Client: One lysine stands out in this site, held by two acidic side chains of a 64-residue minibinder. It belongs to a phosphoesterase from Clostridia.

The target is: MFRDRERRGKKRCFSPRQGSARLGGKDAGRRDFMKTVVVISDTHRNVAPLSQISQVLSECDIIVHLGDMASDARELMRTYPEKTYVLAGNNDFFGGADEVVIDVEGRRIFACHGHRYGVKSGTERLVAAAKTKLCDIALYGHTHEAETREENGVLLINPGCMTRYSYKKSYCYLVVEKTKAVATLVEIPERG

The starting binder is: MGDIRGTINLELYREGAGRPAARRTQTMFVPFKDDLSPADRREVAAMLREVLEEVVAEMLEEAQ

Computed backbone of the complex, before any changes:
């Protein structure tokens, strides 16, 4: 019911329709009510993995960087200003929001770094905060541990980290529609 | 309530190579009720195809 309005109100910054509008390019590859969200966190001054996933970042509908370090998203904000959300982590002095609610296909996504909700000690406070904001998806980082699960009706997503010395670098590719979501953690191997 | 989890390991090789030019491990989570209708299964499949298509495109770019 509301998906047509969101499609017509969708920002035009994330996909050039110039050659493709008549060819069914990017628009032909997406359903009218489905949005794609790339979730990244805890890059800790290591931006090389972001270059590795440039195709995914260019094609997705929304980019979320959950902080540590918000400044690592500087080029994403420059290149994709209308689809990039940047959160502030515990090591961010300036830049990034403490938390945001993103409305996607009538779903409300709560995003924060997680440190203010004590996510290293459990997710109960994070889930409570998301529910207070009427969100059924919560994105968090801070622990550097990629995880997807459901708690009390909230889909919890930690995309993991991209620190230089991590044995595992990852991001989450989240597909969202009004009644369903598919959260995919994608591990990126270290380049030689 | 049941959920669906799965893993897809992707490797792309140049002809004759003994190691992959690109690889990704994808761990999927679908928070869903235990009984998926046929329409629900088709919808989830389409959402998974979207993920797979984009990740493969990224791997092809990396393998250049």
């Amino acid at each position: 019911m509301f998906r047509d309005r969101e499609r017509r109100g969708k920002k035009r910054c994330f996909s050039p329709r110039q050659g493709s509008a008549r060819l069914g390019g990017k628009d032909a590859g997406r359903r009218d009510f489905m949005k794609t969200v790339v979730v990244i966190s805890d890059t800790h001054r290591n931006v090389a993995p972001l270059s590795q996933i440039s195709q995914v970042l260019s094609e997705c509908d929304i980019i979320v960087h959950l902080g540590d370090m918000a400044s690592d998203a500087r080029e994403l904000m420059r290149t994709y200003p209308e689809k990039t959300y940047v959160l502030a982590g515990n090591n961010d002095f300036f830049g990034g929001a403490d938390e945001v609610v993103i409305d996607v296909e009538g779903r409300r996504i709560f995003a924060c770094h997680g440190h203010r909700y004590g996510v290293k000690s459990g997710t109960e406070r994070l889930v409570a905060a998301a529910k207070t904001k009427l969100c059924d998806i919560a994105l968090y980082g801070h622990t550097h541990e990629a995880e997807t699960r459901e708690e009390n009706g909230v889909l919890l997503i930690n995309p993991g980290c991209m620190t230089r010395y991590s044995y595992k670098k990852s991001y989450c590719y989240l597909v969202v529609e009004k009644t369903k979501a598919v959260a995919t953690l994608v591990e990126i191997p270290e380049r030689g | 309530m049941g959920d669906i989890r799965g893993t897809i390991n992707l490797e792309l090789y140049r002809e004759g190579a003994g190691r992959p030019a690109a690889r990704r491990t994808q761990t999927m989570f679908v928070p869903f009720k235990d009984d998926l209708s046929p329409a629900d299964r088709r919808e989830v499949a389409a959402m998974l195809r979207e993920v797979l298509e984009e990740v493969v495109a990224e791997m092809l770019e990396e393998a250049q």

Consultant: That is target K180. The binder's helix lies across the neighbouring surface, while its second strand pairs with the target strand from A183 to E187. Every structure and outcome here is computed, and none is measured.

Client: In the first trial, is binding tighter or looser after E58I?

Consultant: Far looser, by prediction. In the binder's helix, E58 touches target I53 and hydrogen-bonds to the backbone of target Q55 and V56. Isoleucine's side chain cannot make those bonds, which may be why no reliable bound arrangement emerges.

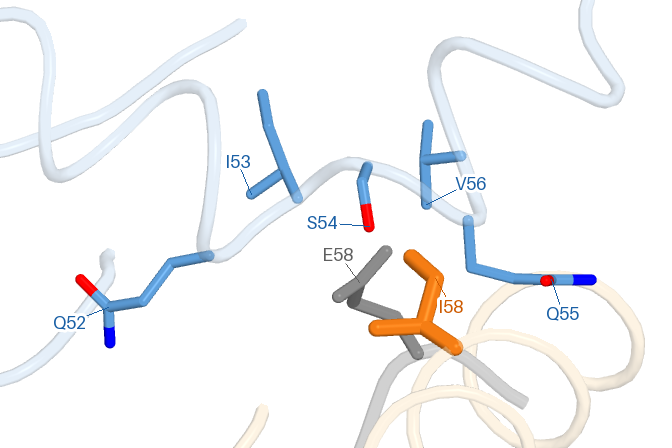
E58I, with the old side chain gray, the new one orange and target Q52 to V56 blue. In every panel, a dashed line is a polar contact in that particular model; the text goes by what most predictions agree on, which may be fewer bonds.

Client: True or false: E43D makes it a weaker binder.

Consultant: False, it is predicted to be stronger and becomes the running best. Helix residue E43 forms a salt bridge with target K180 but sits near the like-charged target E177. The shorter aspartate keeps the bridge, touches target F33 and probably eases that repulsion, although binder R5 loses a hydrogen bond to the backbone of target T148.

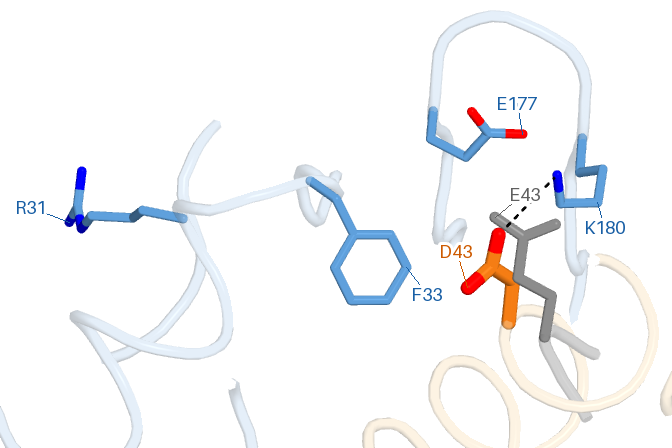
E43D beside target R31, F33, E177 and K180.

Client: Is D35P affinity-enhancing, affinity-reducing or affinity-neutral?

Consultant: Strongly affinity-reducing, as modelled. Binder D35 lies in a loop with no lasting target contact, so contacts do not explain why the variant's placement becomes uncertain. Proline might distort the link between strand and helix.

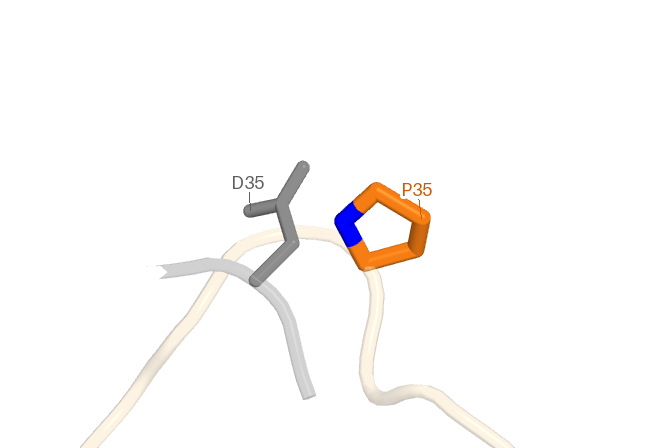
D35P, with no target residue near enough to draw.

Client: How does R24W bind compared with the running best?

Consultant: Much more weakly, the prediction says. R24, on the binder's second strand, rests against target V186 and I188. Tryptophan might seem to suit those hydrophobic neighbours, but it gives no convincing complex, perhaps because its rigid ring fits poorly.

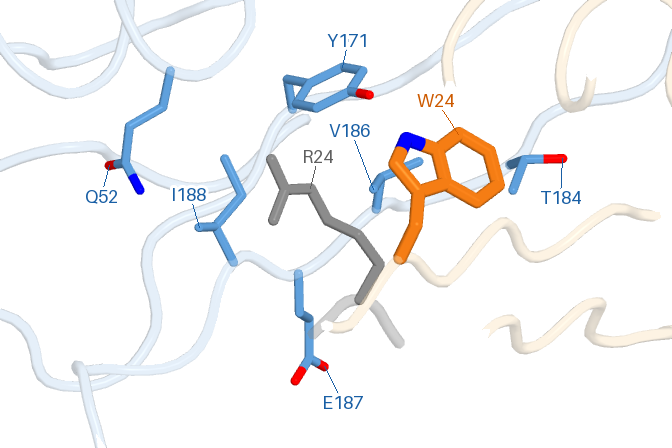
R24W near target Q52, Y171, V186 and I188.

Client: Briefly, how does R24M change binding?

Consultant: It sharply erodes predicted binding. Methionine is flexible, yet it too leaves the binder without a settled position. Since both hydrophobic replacements fail, arginine's charge or polar tip probably matters beyond its contact with target V186 and I188.

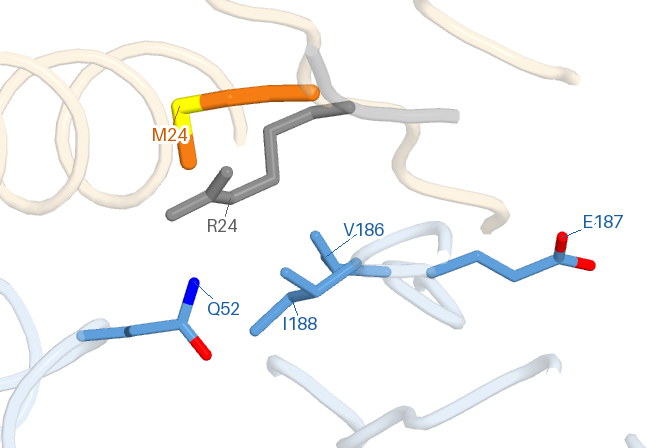
R24M with target Q52, V186, E187 and I188.

Client: I'm deciding whether to order M28N. Does it bind better or worse than the running best?

Consultant: Far worse, going by the prediction. Binder M28 lies against target T184 in the paired strands, and with asparagine the complex is poorly defined. A short polar residue that favors strands less may weaken both packing and pairing.

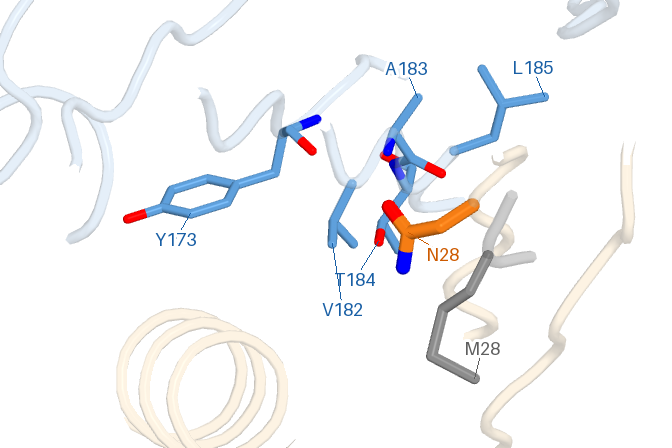
M28N with target Y173 and V182 to L185.

Client: Tighter or looser after E58L?

Consultant: Much looser, as computed. In the running best, binder E58 touches target I53, V56 and Y171 and hydrogen-bonds to that tyrosine. Leucine, like isoleucine, yields no dependable complex, suggesting that this spot needs a polar group despite its hydrophobic neighbours.

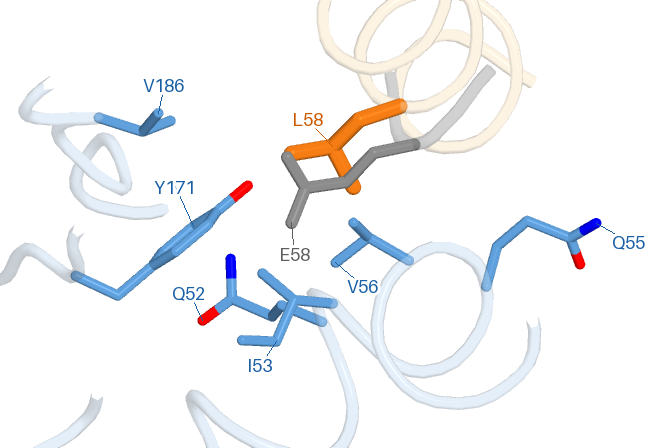
E58L among target I53, Q55, V56 and Y171.

Client: True or false: D40I weakens binding.

Consultant: True, predicted binding becomes far weaker. D40, in the binder's helix, is the other acid bridging to target K180. Isoleucine removes that charge pairing, a likely reason the binder can no longer be placed with confidence.

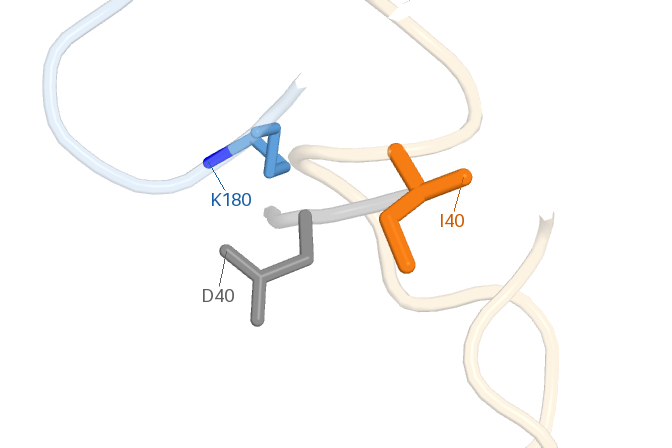
D40I beside target K180.

Client: How would you categorise the effect of T25K on affinity?

Consultant: Affinity-enhancing in the prediction, so it joins E43D in the running best. Both residues at this strand position touch target E187 and pair with its backbone. The contacts are unchanged, though lysine's positive charge may be attracted to the glutamate.

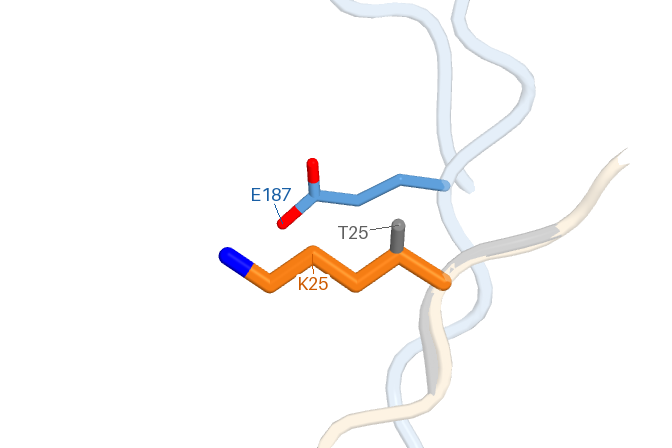
T25K beside target E187.

Client: Describe how E58D binds relative to the running best.

Consultant: It is predicted to bind more tightly and is carried forward. Binder E58 by now only touches target I53 and Q55. Aspartate keeps those contacts and hydrogen-bonds to the backbone of target S54, Q55 and V56, so its shorter reach seems to position the carboxylate better. Binder R24 also gains a hydrogen bond to the backbone of target Q52, and binder E61 one to target Q55, while binder E50 loses contact with target Y173.

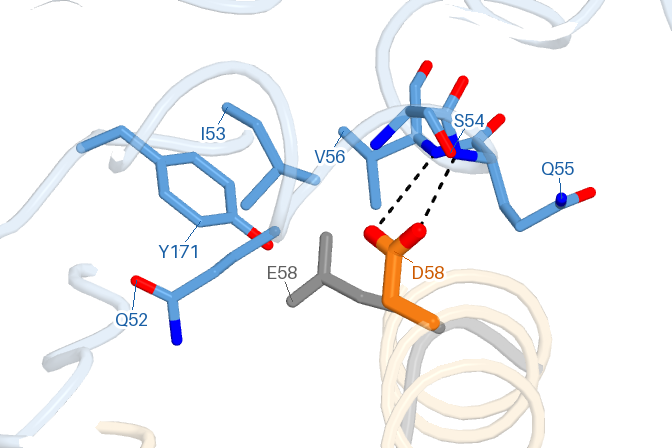
E58D with target Q52 to V56 and Y171.

Client: What does E54D do?

Consultant: It leaves predicted binding about as is, and is not kept. Helix residue E54 touches target V56, Y173 and the like-charged E59. Aspartate keeps these neighbours, avoids the close charge pairing and hydrogen-bonds to Y173. Lost contacts, binder M28 with target T184 and binder E50 with target T36, may offset that.

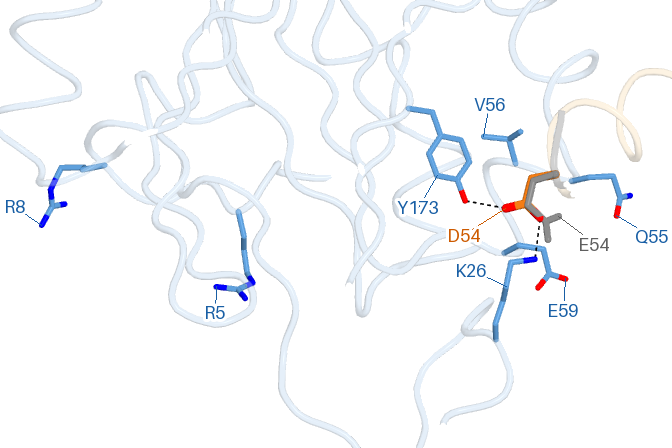
E54D near target V56, E59 and Y173.

Client: If I order K25R, should I expect better or worse binding?

Consultant: Neither, expect about the same, so K25 stays. Arginine keeps the backbone pairing and contact with target E187, suggesting that either positive side chain serves. Binder E50 regains its hydrogen bond to target Y173 without evident benefit.

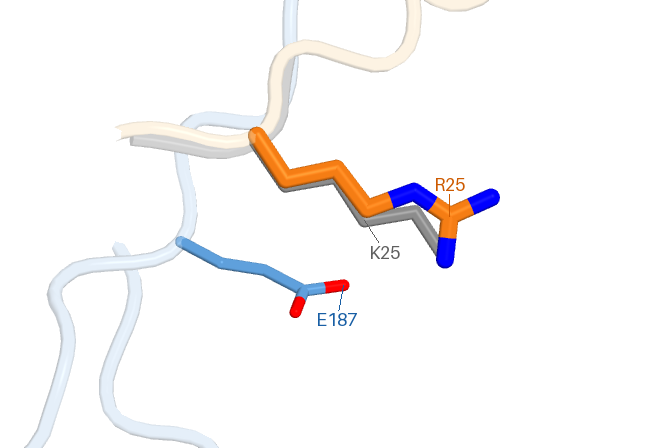
K25R beside target E187.

Client: Does T27M make binding tighter or looser?

Consultant: Far looser in the prediction. Binder T27 pairs backbone to backbone with target L185, and with methionine no trustworthy arrangement appears. A backbone bond alone does not explain this, but threonine's branched side chain may help keep the strand extended.

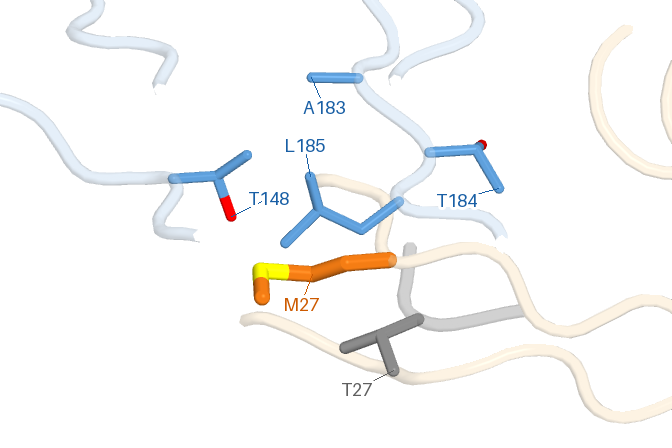
T27M with target T148, A183, T184 and L185.

Client: True or false: L48I gives a weaker binder.

Consultant: False; computed binding barely shifts, and L48 stays. Both side chains reach from the binder's helix to target V182, which apparently accepts either hydrophobic shape. Elsewhere, binder E50 gains a hydrogen bond to target Y173 and binder R5 loses one to target T148.

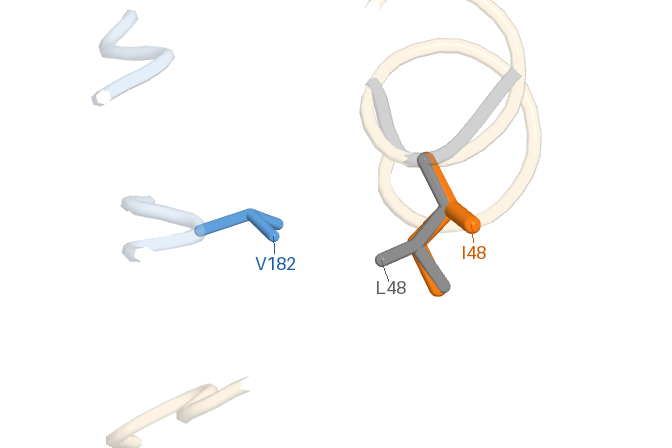
L48I beside target V182.

Client: Is E54I enhancing, reducing or neutral for affinity?

Consultant: Affinity-neutral, as modelled, so the running best stands. Isoleucine keeps the contacts with target V56, E59 and Y173, adds target Q55 and removes the charge near E59. With glutamate, aspartate and isoleucine faring alike, that repulsion seems to cost little.

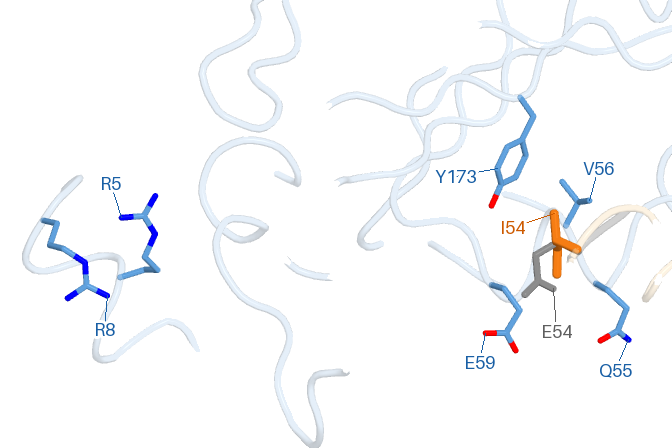
E54I near target Q55, V56, E59 and Y173.

Client: How does D58Y compare with the running best?

Consultant: It is expected to bind far more weakly. The small carboxylate that bonds to the backbone of target S54 to V56 gives way to a bulky ring, and the binding mode becomes unclear. Tyrosine has a hydroxyl, so a polar group alone appears insufficient; only the acids fare well here.

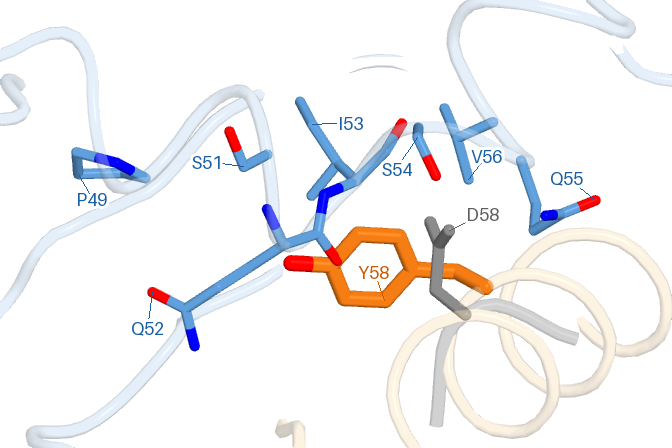
D58Y with target P49 and S51 to V56.

Client: Explain briefly how E50R changes binding.

Consultant: It leaves predicted binding much as it is, so E50 stays. That helix glutamate forms a salt bridge with target R31 and touches target T36. Arginine keeps T36, adds target M34 and hydrogen-bonds to the backbone of target E59, but brings like charge near R31. The gains and losses plausibly cancel.

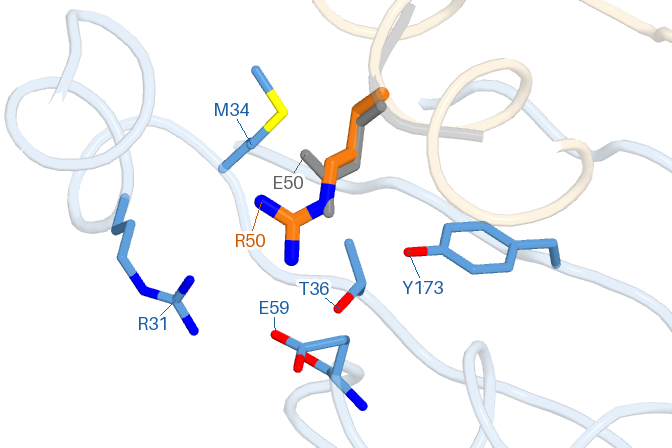
E50R among target R31, M34, T36 and E59.

Client: Suppose I order F29K. Better or worse than the running best?

Consultant: Much worse; predicted binding drops steeply. Binder F29 pairs with the backbone of target A183 and nestles against target T148, R149 and L155. Lysine gives no credible complex, probably because a flexible, charged chain cannot replace the ring's packing.

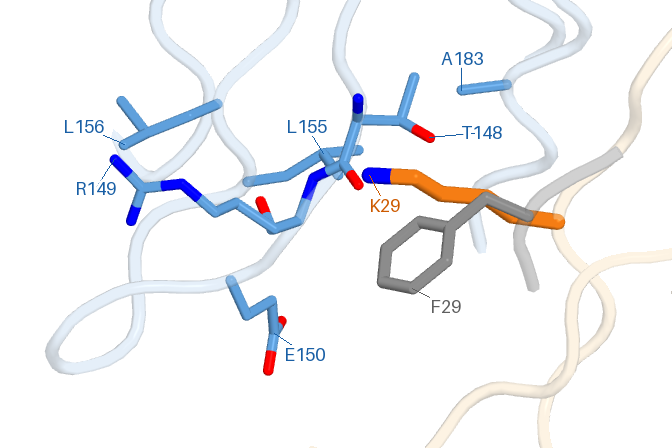
F29K near target T148, R149, L155 and A183.

Client: Which design is best overall?

Consultant: The one carrying E43D, T25K and E58D, predicted to bind far better than the start, with a confidently modelled interface.

Its sequence is: MGDIRGTINLELYREGAGRPAARRKQTMFVPFKDDLSPADRRDVAAMLREVLEEVVADMLEEAQ

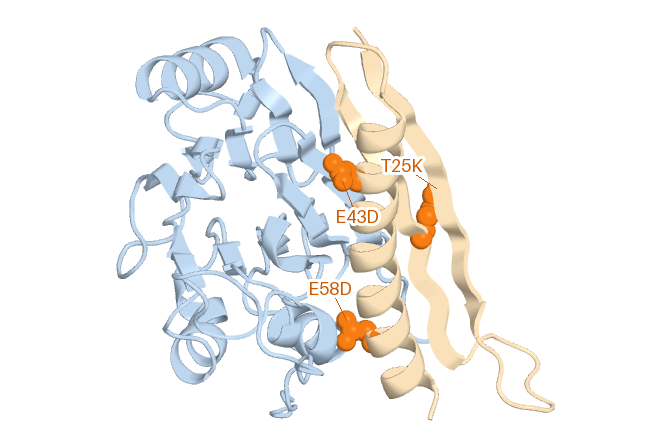
The whole final complex, with the target pale blue, the binder pale orange and the side chains from E43D, T25K and E58D as orange spheres.

Client: What does this target want from a binder?

Consultant: The predictions favor a strand paired with target A183 to E187, backed by a helix. On the binder's strand, they favor arginine at 24, a positive side chain at 25, and T27, M28 and F29 over the single alternative tried for each.

On the binder's helix, they favor aspartates at 40 and 43 for target K180, and at 58 for the backbone of target S54 to V56. Between these anchors, binder M47, L48 and V51 supply hydrophobic packing, though only position 48 is varied, and it accepts isoleucine too. Binder positions 50 and 54 tolerate changes of charge.

They argue against hydrophobic or aromatic replacements at binder positions 24 and 58, removing the acid at 40, putting lysine at 29, and placing proline in the loop at 35.